Side-Chain Changes in a Nanobody Against a Bacterial CPCC Domain Protein

The target is a cysteine-rich CPCC domain-containing protein from bacteria, and the sequence shown may be one domain of it.

Target sequence: MGYTCLVCNYDGLFEQPYTNGIASDEICPCCGFQYGYDDFDKKNSTFEEWRNRWIEEGCKWYSRSRKVPDKWDANEQLNIFRKTE

Starting nanobody (VHH) sequence: QVQLVESGGGLAKPGGSLRLSCVATGTILRIRPGGWYRQAPGKDRELVAEIVSRKRTFYADSVKGRFTISRDDAKNAVYLQMSDLKSEDTAVYYCNIDARLSFLRPGAHGDYWGQGTRVTVSS

Co-folded model of the target and the binder:
């Protein structure tokens, strides 16, 4: 059981994105967002902008050293960001 | 604009050592993951080692304990110290980095490869 990426909702991070306000420096293996670096210009939309670009580019698995989980489905992973009826 | 300059390859004897260097030149904000791949004749290119973050490195099982990857962020450089070399390590070694290029868009980065440096380990 891992920690959840705030950008793409992947749940296999090794560290919490932030602990006591300090970023982990982790790069999400799924979407490629790096905590502590890609969040430096923090506006409400920083995570949303990375997510939208990642989706626009086809939801590609980012990491070369961590393999894609079996039966990984980006659409299901992203459902939490969609409004429910 | 961004180019990788690789050096340090060459001929070694079994049990020997070589140190590969990869320096990124051009305008980049920072290196993200950096790593070394290798490709032996007739084989697929394989990931040898990667520095994913300050805290995380990856090594292929075949080189674990013998190779050490490191980087110097001030120089935009990635290094591979190869020790206890074996004939099976003979290959062309390629440096790969993912570099942040621009502050204009989230995720503005580039994937860059070196031209390759040959390592030959002959008995």
């Amino acid at each position: 059981m891992g920690y959840t990426c705030l950008v793409c909702n992947y749940d296999g991070l090794f560290e919490q994105p932030y602990t006591n306000g300090i970023a982990s420096d982790e790069i999400c293996p799924c979407c490629g967002f790096q905590y502590g670096y890609d969040d430096f210009d923090k506006k409400n939309s920083t995570f949303e902008e990375w997510r939208n670009r990642w989706i626009e580019e086809g939801c590609k698995w980012y990491s070369r050293s961590r393999k894609v989980p079996d039966k990984w489905d980006a659409n299901e992973q992203l459902n939490i960001f969609r409004k429910t009826e | 604009q961004v180019q990788l300059v690789e050096s340090g390859g060459g001929l070694a004897k079994p049990g020997g050592s070589l140190r590969l260097s990869c320096v990124a030149t051009g305008t980049i904000l920072r290196i993200r993951p950096g790593g070394w791949y290798r490709q032996a004749p007739g084989k697929d290119r394989e990931l040898v080692a990667e520095i994913v973050s300050r805290k995380r490195t990856f090594y292929a099982d075949s080189v674990k304990g013998r190779f050490t990857i490191s980087r110097d962020d001030a120089k935009n450089a990635v290094y591979l110290q190869m020790s206890d070399l074996k004939s099976e390590d003979t290959a062309v070694y390629y440096c790969n980095i993912d570099a942040r290029l621009s502050f204009l868009r989230p995720g503005a980065h580039g994937d860059y490869w070196g031209q390759g440096t040959r390592v030959t380990v002959s008995s």

The target site combines aromatic residues (Phe14, Tyr37, Phe40, Trp50, Tyr62), acidic ones (including Glu15, Asp38, Asp41 and Glu49) and a polar loop bearing Arg64 and Ser65. The binder meets it with its three binding loops, CDR1 to CDR3, and part of its framework. Numbering is sequential along each chain and follows no antibody scheme.

All structures and effects on binding are computed predictions rather than measurements. Each trial alters the best design so far, called the baseline, and is compared with it. Changed residues always belong to the binder.

Trial 1. Changing Arg56 to Asn in CDR2 and His109 to Leu in CDR3 is expected to reduce affinity. Arg56 lies against target Phe14 and forms a salt bridge with target Glu15, while His109 only grazes target Arg53. The variant cannot be placed reliably. Asparagine may be too short to cover Phe14, but the two changes cannot be judged separately. Both are discarded.

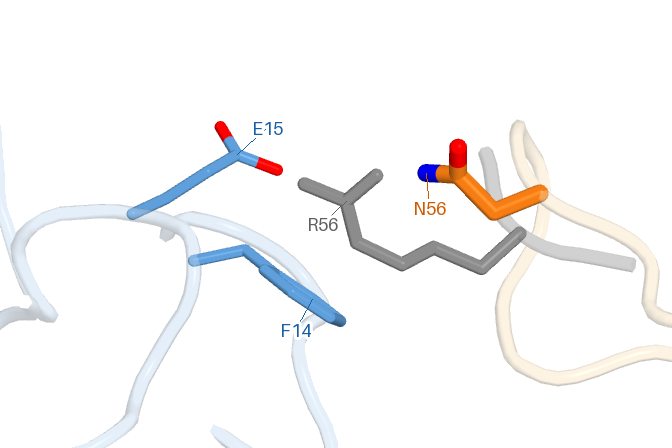
Arg56 to Asn, overlaid on the baseline pose, with the old side chain in gray, the new in orange, and target Phe14 and Glu15 in blue. Dashes in these pictures mark polar contacts in a single prediction; the description keeps to bonds found in a majority of the models.

Trial 2. Asp98 to Phe in CDR3 is expected to reduce affinity greatly. The aspartate rests against target Tyr62 and hydrogen-bonds to it. A phenyl ring cannot replace that bond, which may explain why no dependable binding mode emerges. Asp98 stays.

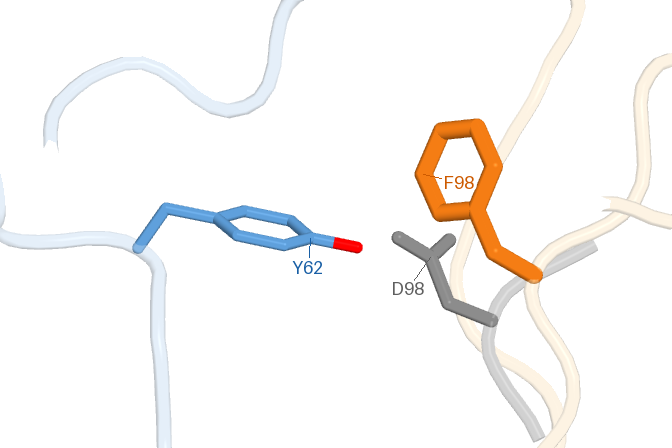
Asp98 to Phe beside target Tyr62.

Trial 3. With Asp98 to Met, reduced affinity is expected. Methionine makes no hydrogen bond to target Tyr62 and scarcely meets it. Binder Arg32 gains contact with target Gln34, but binder Pro33 leaves Tyr62 and binder Lys55 loses its salt bridge to target Glu15. A flexible nonpolar chain seems a poor substitute for the carboxylate, and the baseline stands.

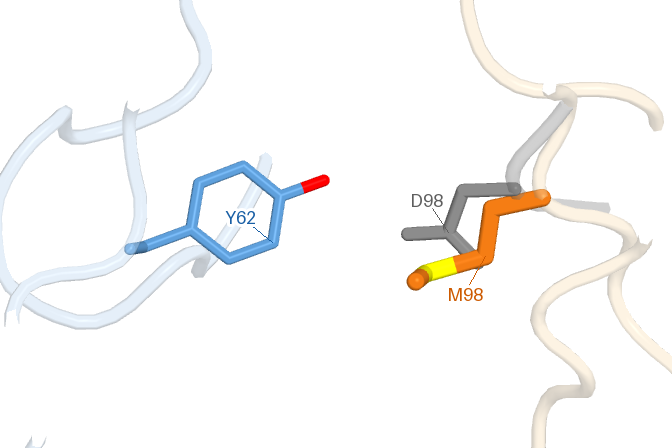
Asp98 to Met near target Tyr62, with the old binder overlaid on the new pose.

Trial 4. Glu50 to His in CDR2 is expected to reduce affinity sharply. Glutamate hydrogen-bonds to target Ser65, whereas the histidine variant has no well-defined position on the target. The ring probably cannot match glutamate's reach and bonding geometry. The change is dropped.

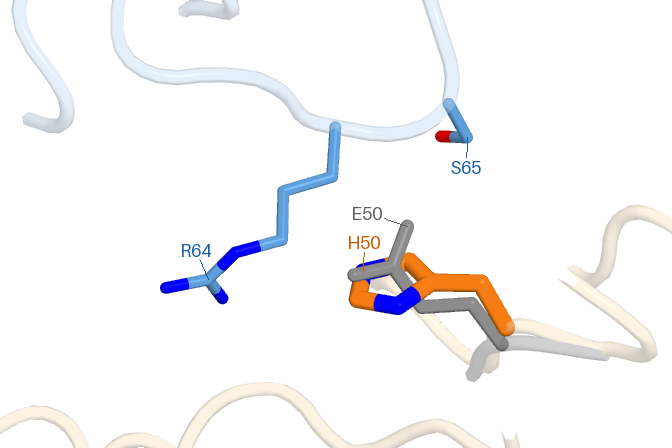
Glu50 to His, overlaid on the baseline pose, with target Arg64 and Ser65.

Trial 5. Together, Gly107 to Pro and Asp111 to Arg in CDR3 are expected to enhance affinity. Proline keeps the backbone hydrogen bond to target Arg53 and adds packing against target Phe40 and Trp50, aromatic surfaces that suit its nonpolar ring. Arg111 touches target Arg64 but replaces a salt bridge with neighboring like charges. The new packing may outweigh that repulsion, though neither change is tested alone. Both enter the baseline.

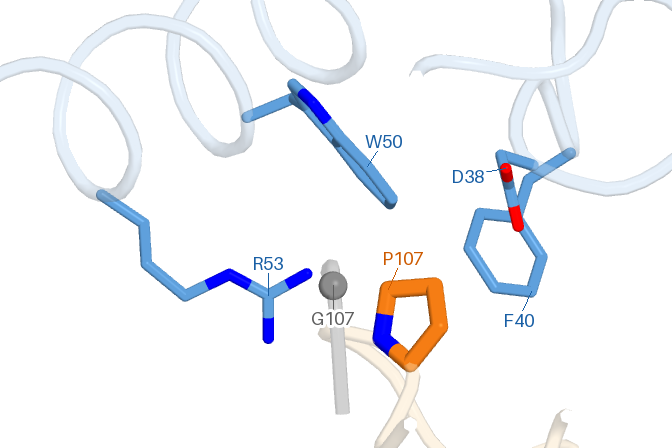
Gly107 to Pro among target Asp38, Phe40, Trp50 and Arg53, with the old binder overlaid on the new pose.

Trial 6. Arg105 to Leu and Pro107 to Gly, both in CDR3, are expected to reduce affinity. Arg105 forms salt bridges with target Asp41 and Glu49, hydrogen-bonds to target Thr46 and lies along target Phe40. Leucine finds no lasting contact, and glycine gives up the proline's aromatic packing. Either loss could contribute, and neither change is kept.

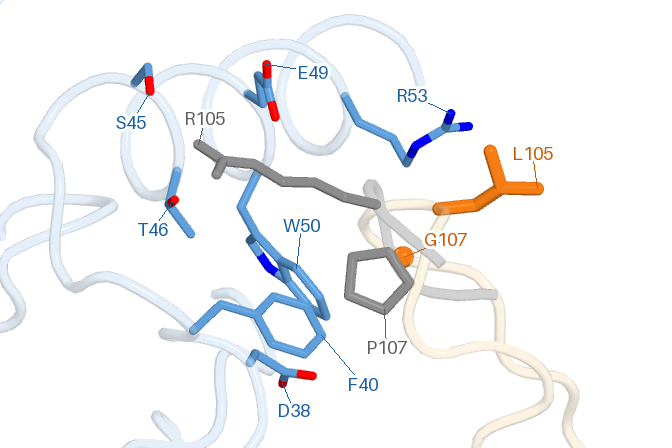
Arg105 to Leu and Pro107 to Gly, with target residues including Phe40, Thr46, Glu49 and Trp50.

Trial 7. For Arg100 to His with Pro107 to Leu in CDR3, the expectation is reduced affinity. Leucine preserves the proline's contacts. Histidine, shorter than arginine and mostly neutral, loses the salt bridge to target Asp38 and the hydrogen bond to the backbone of target Tyr37. Position 100 is thus the likelier cause, though unproven. The baseline is retained.

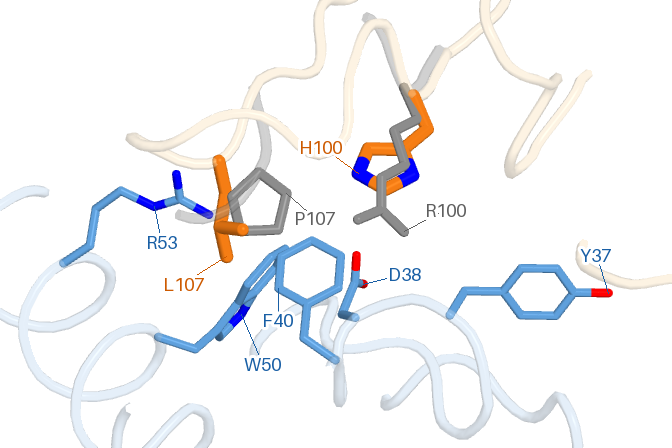
Pro107 to Leu and Arg100 to His, with target Tyr37, Asp38, Phe40, Trp50 and Arg53.

Trial 8. Pairing Arg32 to Asn in CDR1 with Glu50 to Thr in CDR2 is expected to reduce affinity greatly. Arg32 links the target's Asp38, Tyr62 and Gly32 backbone, while Glu50 holds target Ser65. Both replacements are shorter and uncharged, so they may miss these partners, but the variant's placement is too uncertain to tell. It is set aside.

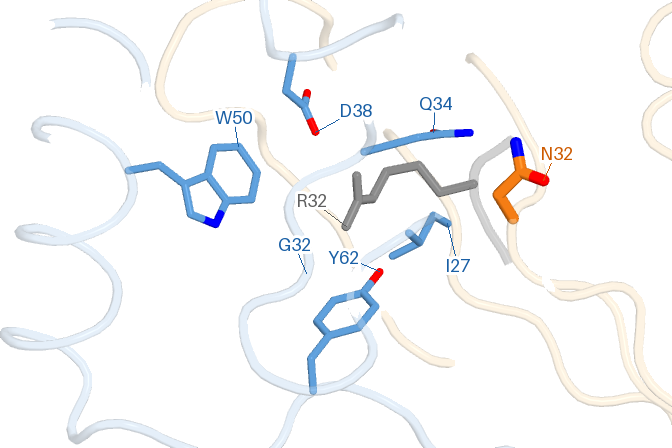
Arg32 to Asn, with target residues including Gly32, Asp38 and Tyr62.

Trial 9. Arg56 to Trp and Phe58 to Trp in CDR2 are expected to enhance affinity. Trp56 gives up the salt bridge to target Glu15 but still covers target Phe14, and it adds packing with target Arg66 and a hydrogen bond to target Ser65. Trp58 rests on Ser65 as phenylalanine does. The broad indole rings plausibly fit this surface better, though their separate shares are unknown. Both are carried forward.

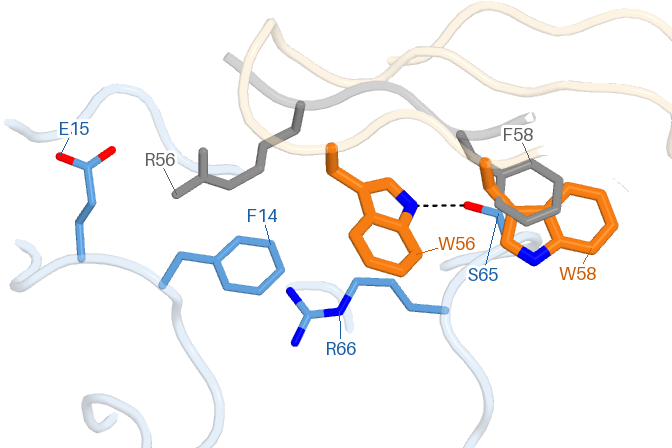
Arg56 to Trp and Phe58 to Trp, with target Phe14, Glu15, Ser65 and Arg66.

Trial 10. From Arg32 to His, a large reduction in affinity is expected. Histidine touches target Ile27 and Gln34 but loses the salt bridge to target Asp38 and the hydrogen bonds to the target's Tyr62 and Gly32 backbone. Binder Arg30 picks up a bridge to Asp38, apparently without making up for that network. Arg32 remains.

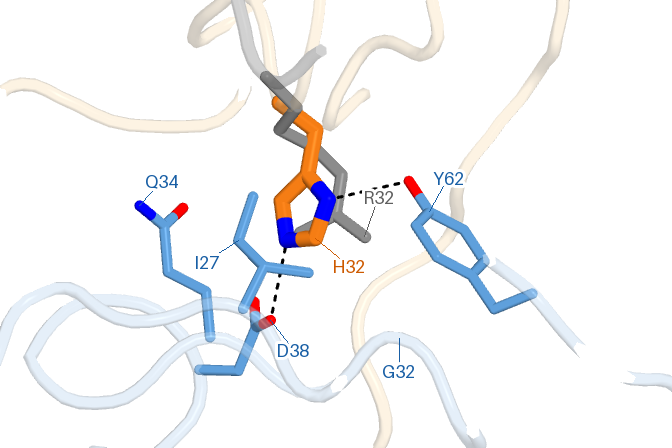
Arg32 to His among target Ile27, Gly32, Gln34, Asp38 and Tyr62.

Trial 11. In CDR1, Arg30 to Lys with Pro33 to Phe is expected to reduce affinity. Lysine still leans on target Tyr37, and phenylalanine keeps contact with target Tyr62 but not target Ile27. Binder Arg100 and His109 lose hydrogen bonds to the target. The bulky ring may unsettle neighboring loops, although its effect is not isolated. Neither change is adopted.

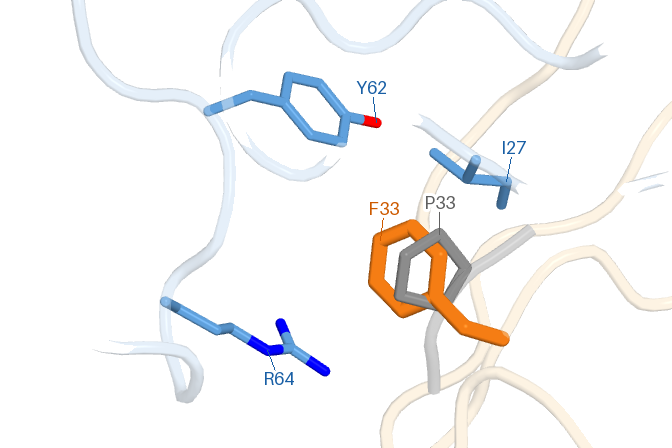
Pro33 to Phe with target Ile27, Tyr62 and Arg64.

Trial 12. Asp98 to Met, repeated on the present baseline, is expected to reduce affinity greatly. It again removes the group that hydrogen-bonds to target Tyr62, and this time no reliable complex is modelled. The gains elsewhere do not seem to make that bond dispensable. Aspartate is kept.

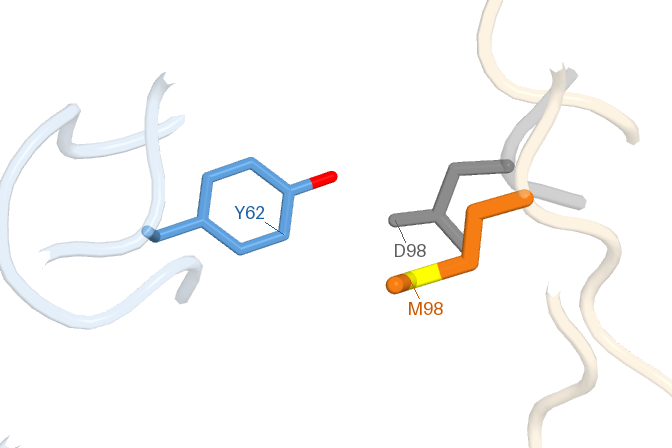
Asp98 to Met, overlaid on the baseline pose, beside target Tyr62.

Trial 13. Combining Asp98 to Ile with Pro106 to Gly in CDR3 is expected to reduce affinity severely. The variant's position is unresolved. Pro106 only brushes target Arg53, so losing the Asp98 bond to target Tyr62 is the simpler explanation, though glycine could also loosen the loop. The baseline holds.

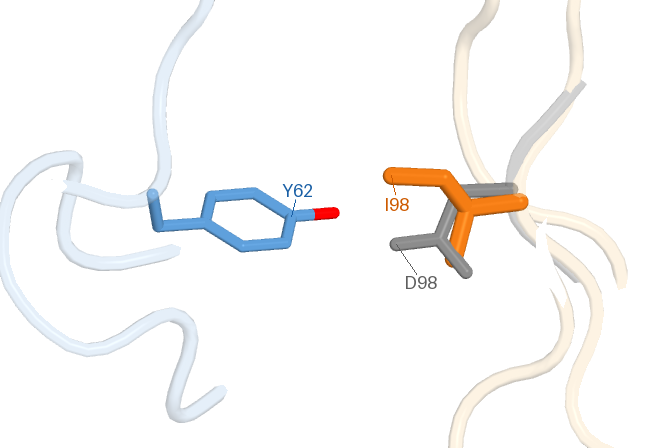
Asp98 to Ile, overlaid on the baseline pose, beside target Tyr62.

Trial 14. Leu104 to Lys in CDR3 is expected to leave affinity about unchanged. Each side chain makes only glancing contact with target Phe40, which probably explains why a charge is tolerated in place of a hydrophobic group. The baseline keeps leucine.

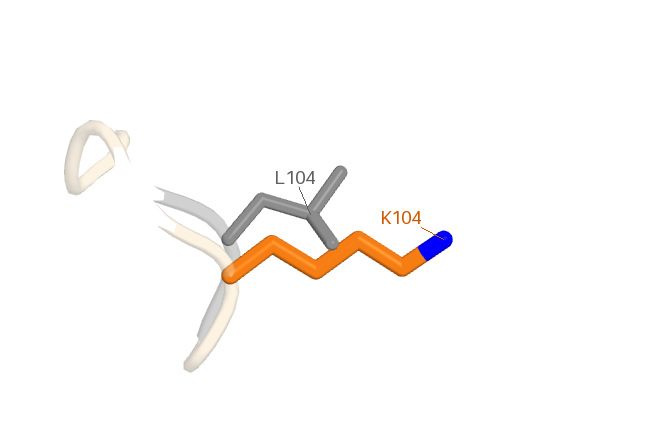
Leu104 to Lys, with no target residue close enough to be drawn.

Trial 15. With Glu50 to Asp in CDR2 and Phe103 to Asp in CDR3, affinity is expected to be reduced. Asp50 still hydrogen-bonds to target Ser65 and gains a salt bridge to target Arg64, but it loses the bond to the Ser65 backbone. Binder Tyr37, in the framework, also loses its bond to Arg64. Position 103 remains marginal to target Phe40, so the shorter reach at 50 may be responsible. Both changes are dropped.

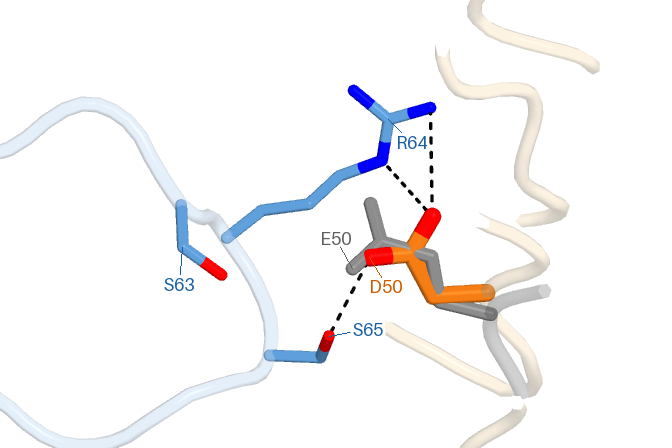
Glu50 to Asp with target Ser63, Arg64 and Ser65.

Trial 16. Asp98 to Gly and Arg105 to Gly are expected to reduce affinity greatly. They strip away the side chains that engage target Tyr62 and the target's acidic Asp41 and Glu49, and no trustworthy pose results. Both losses probably count, as may added flexibility in CDR3. The baseline is unaltered.

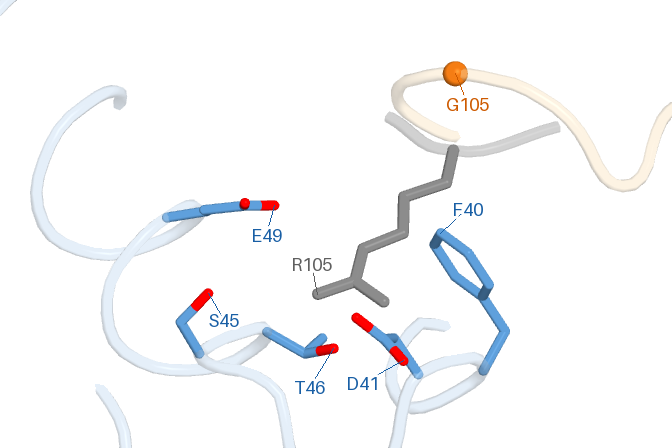
Arg105 to Gly with target Phe40, Asp41, Ser45, Thr46 and Glu49.

Trial 17. Arg32 to Lys is expected to reduce affinity sharply. Lysine retains contact with the target's Ile27, Gly32 backbone and Asp38, but misses the hydrogen bond to target Tyr62. Binder Arg105 also loses its bridge to target Asp41. Positive charge alone appears insufficient, perhaps because arginine's flat guanidinium group can donate hydrogen bonds across a wider span. Arginine stays.

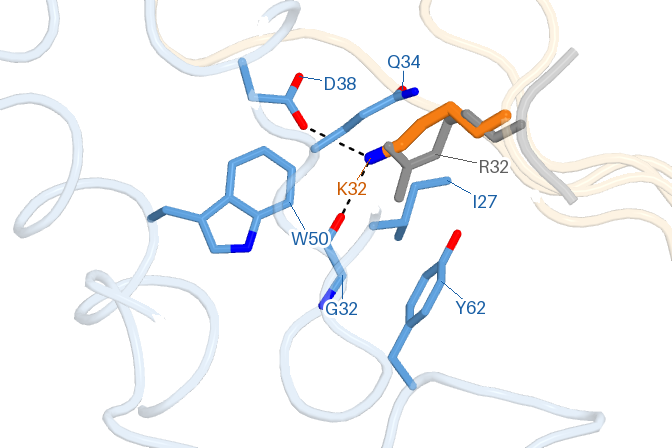
Arg32 to Lys, with target residues including Ile27, Gly32, Asp38 and Tyr62.

Trial 18. Changing Pro33 to Val is expected to enhance affinity. Valine keeps the packing against target Tyr62 and loses that against target Ile27, so its own contacts do not explain the gain. The benefit may be indirect: binder Ser53 gains hydrogen bonds to the target's Gln34 and Asp25 backbone, while binder Trp56 trades its contacts with target Ser65 and Arg66 for packing against target Glu15. Val33 joins the baseline.

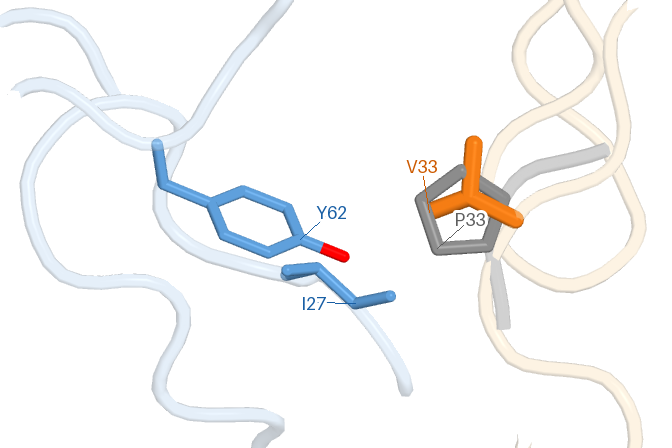
Pro33 to Val with target Ile27 and Tyr62.

Trial 19. Arg30 to Lys in CDR1 and Phe103 to Leu in CDR3 are expected to make little difference to affinity. Lysine loses a hydrogen bond to target Tyr37 but still lies against it. Leucine, like phenylalanine, only skims target Tyr37 and Phe40. Both positions seem to tolerate these conservative changes, which are not carried forward.

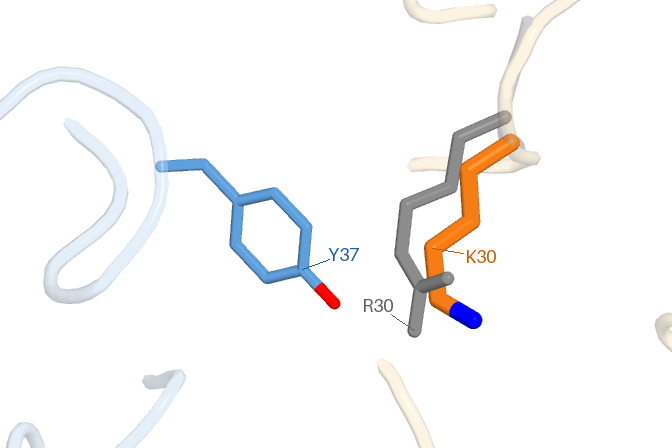
Arg30 to Lys beside target Tyr37.

The best design is that of trial 18, carrying Pro33 to Val, Arg56 to Trp, Phe58 to Trp, Gly107 to Pro and Asp111 to Arg. Together these changes are expected to enhance affinity greatly over the starting nanobody.

Final sequence: QVQLVESGGGLAKPGGSLRLSCVATGTILRIRVGGWYRQAPGKDRELVAEIVSRKWTWYADSVKGRFTISRDDAKNAVYLQMSDLKSEDTAVYYCNIDARLSFLRPPAHGRYWGQGTRVTVSS

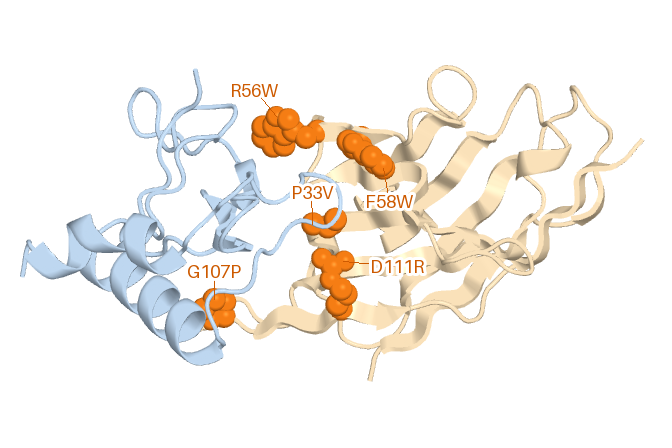
The whole final complex, with the target in pale blue, the binder in pale orange and side chains that differ from the start as orange spheres.

The predictions favor a binder built around a precise polar core: Arg32 spanning the target's Gly32 backbone, Asp38 and Tyr62, Asp98 bonding to that same tyrosine, and Glu50 reaching target Ser65. On the evidence of paired changes, they also favor arginines at binder positions 100 and 105, facing the target's acidic Asp38, Asp41 and Glu49.

Around this core, the predictions favor a compact valine at binder position 33 against target Tyr62, tryptophans at 56 and 58 over target Phe14 and Ser65, and proline at 107 against target Phe40 and Trp50. Of these, only valine is tested alone, and the proline's companion change, Arg111, has no separately shown benefit. Binder positions 30, 103 and 104 allow some latitude. The changes to avoid are those that shorten the charged side chains of the core or remove their hydrogen-bonding groups, even a swap as mild as Arg32 to Lys.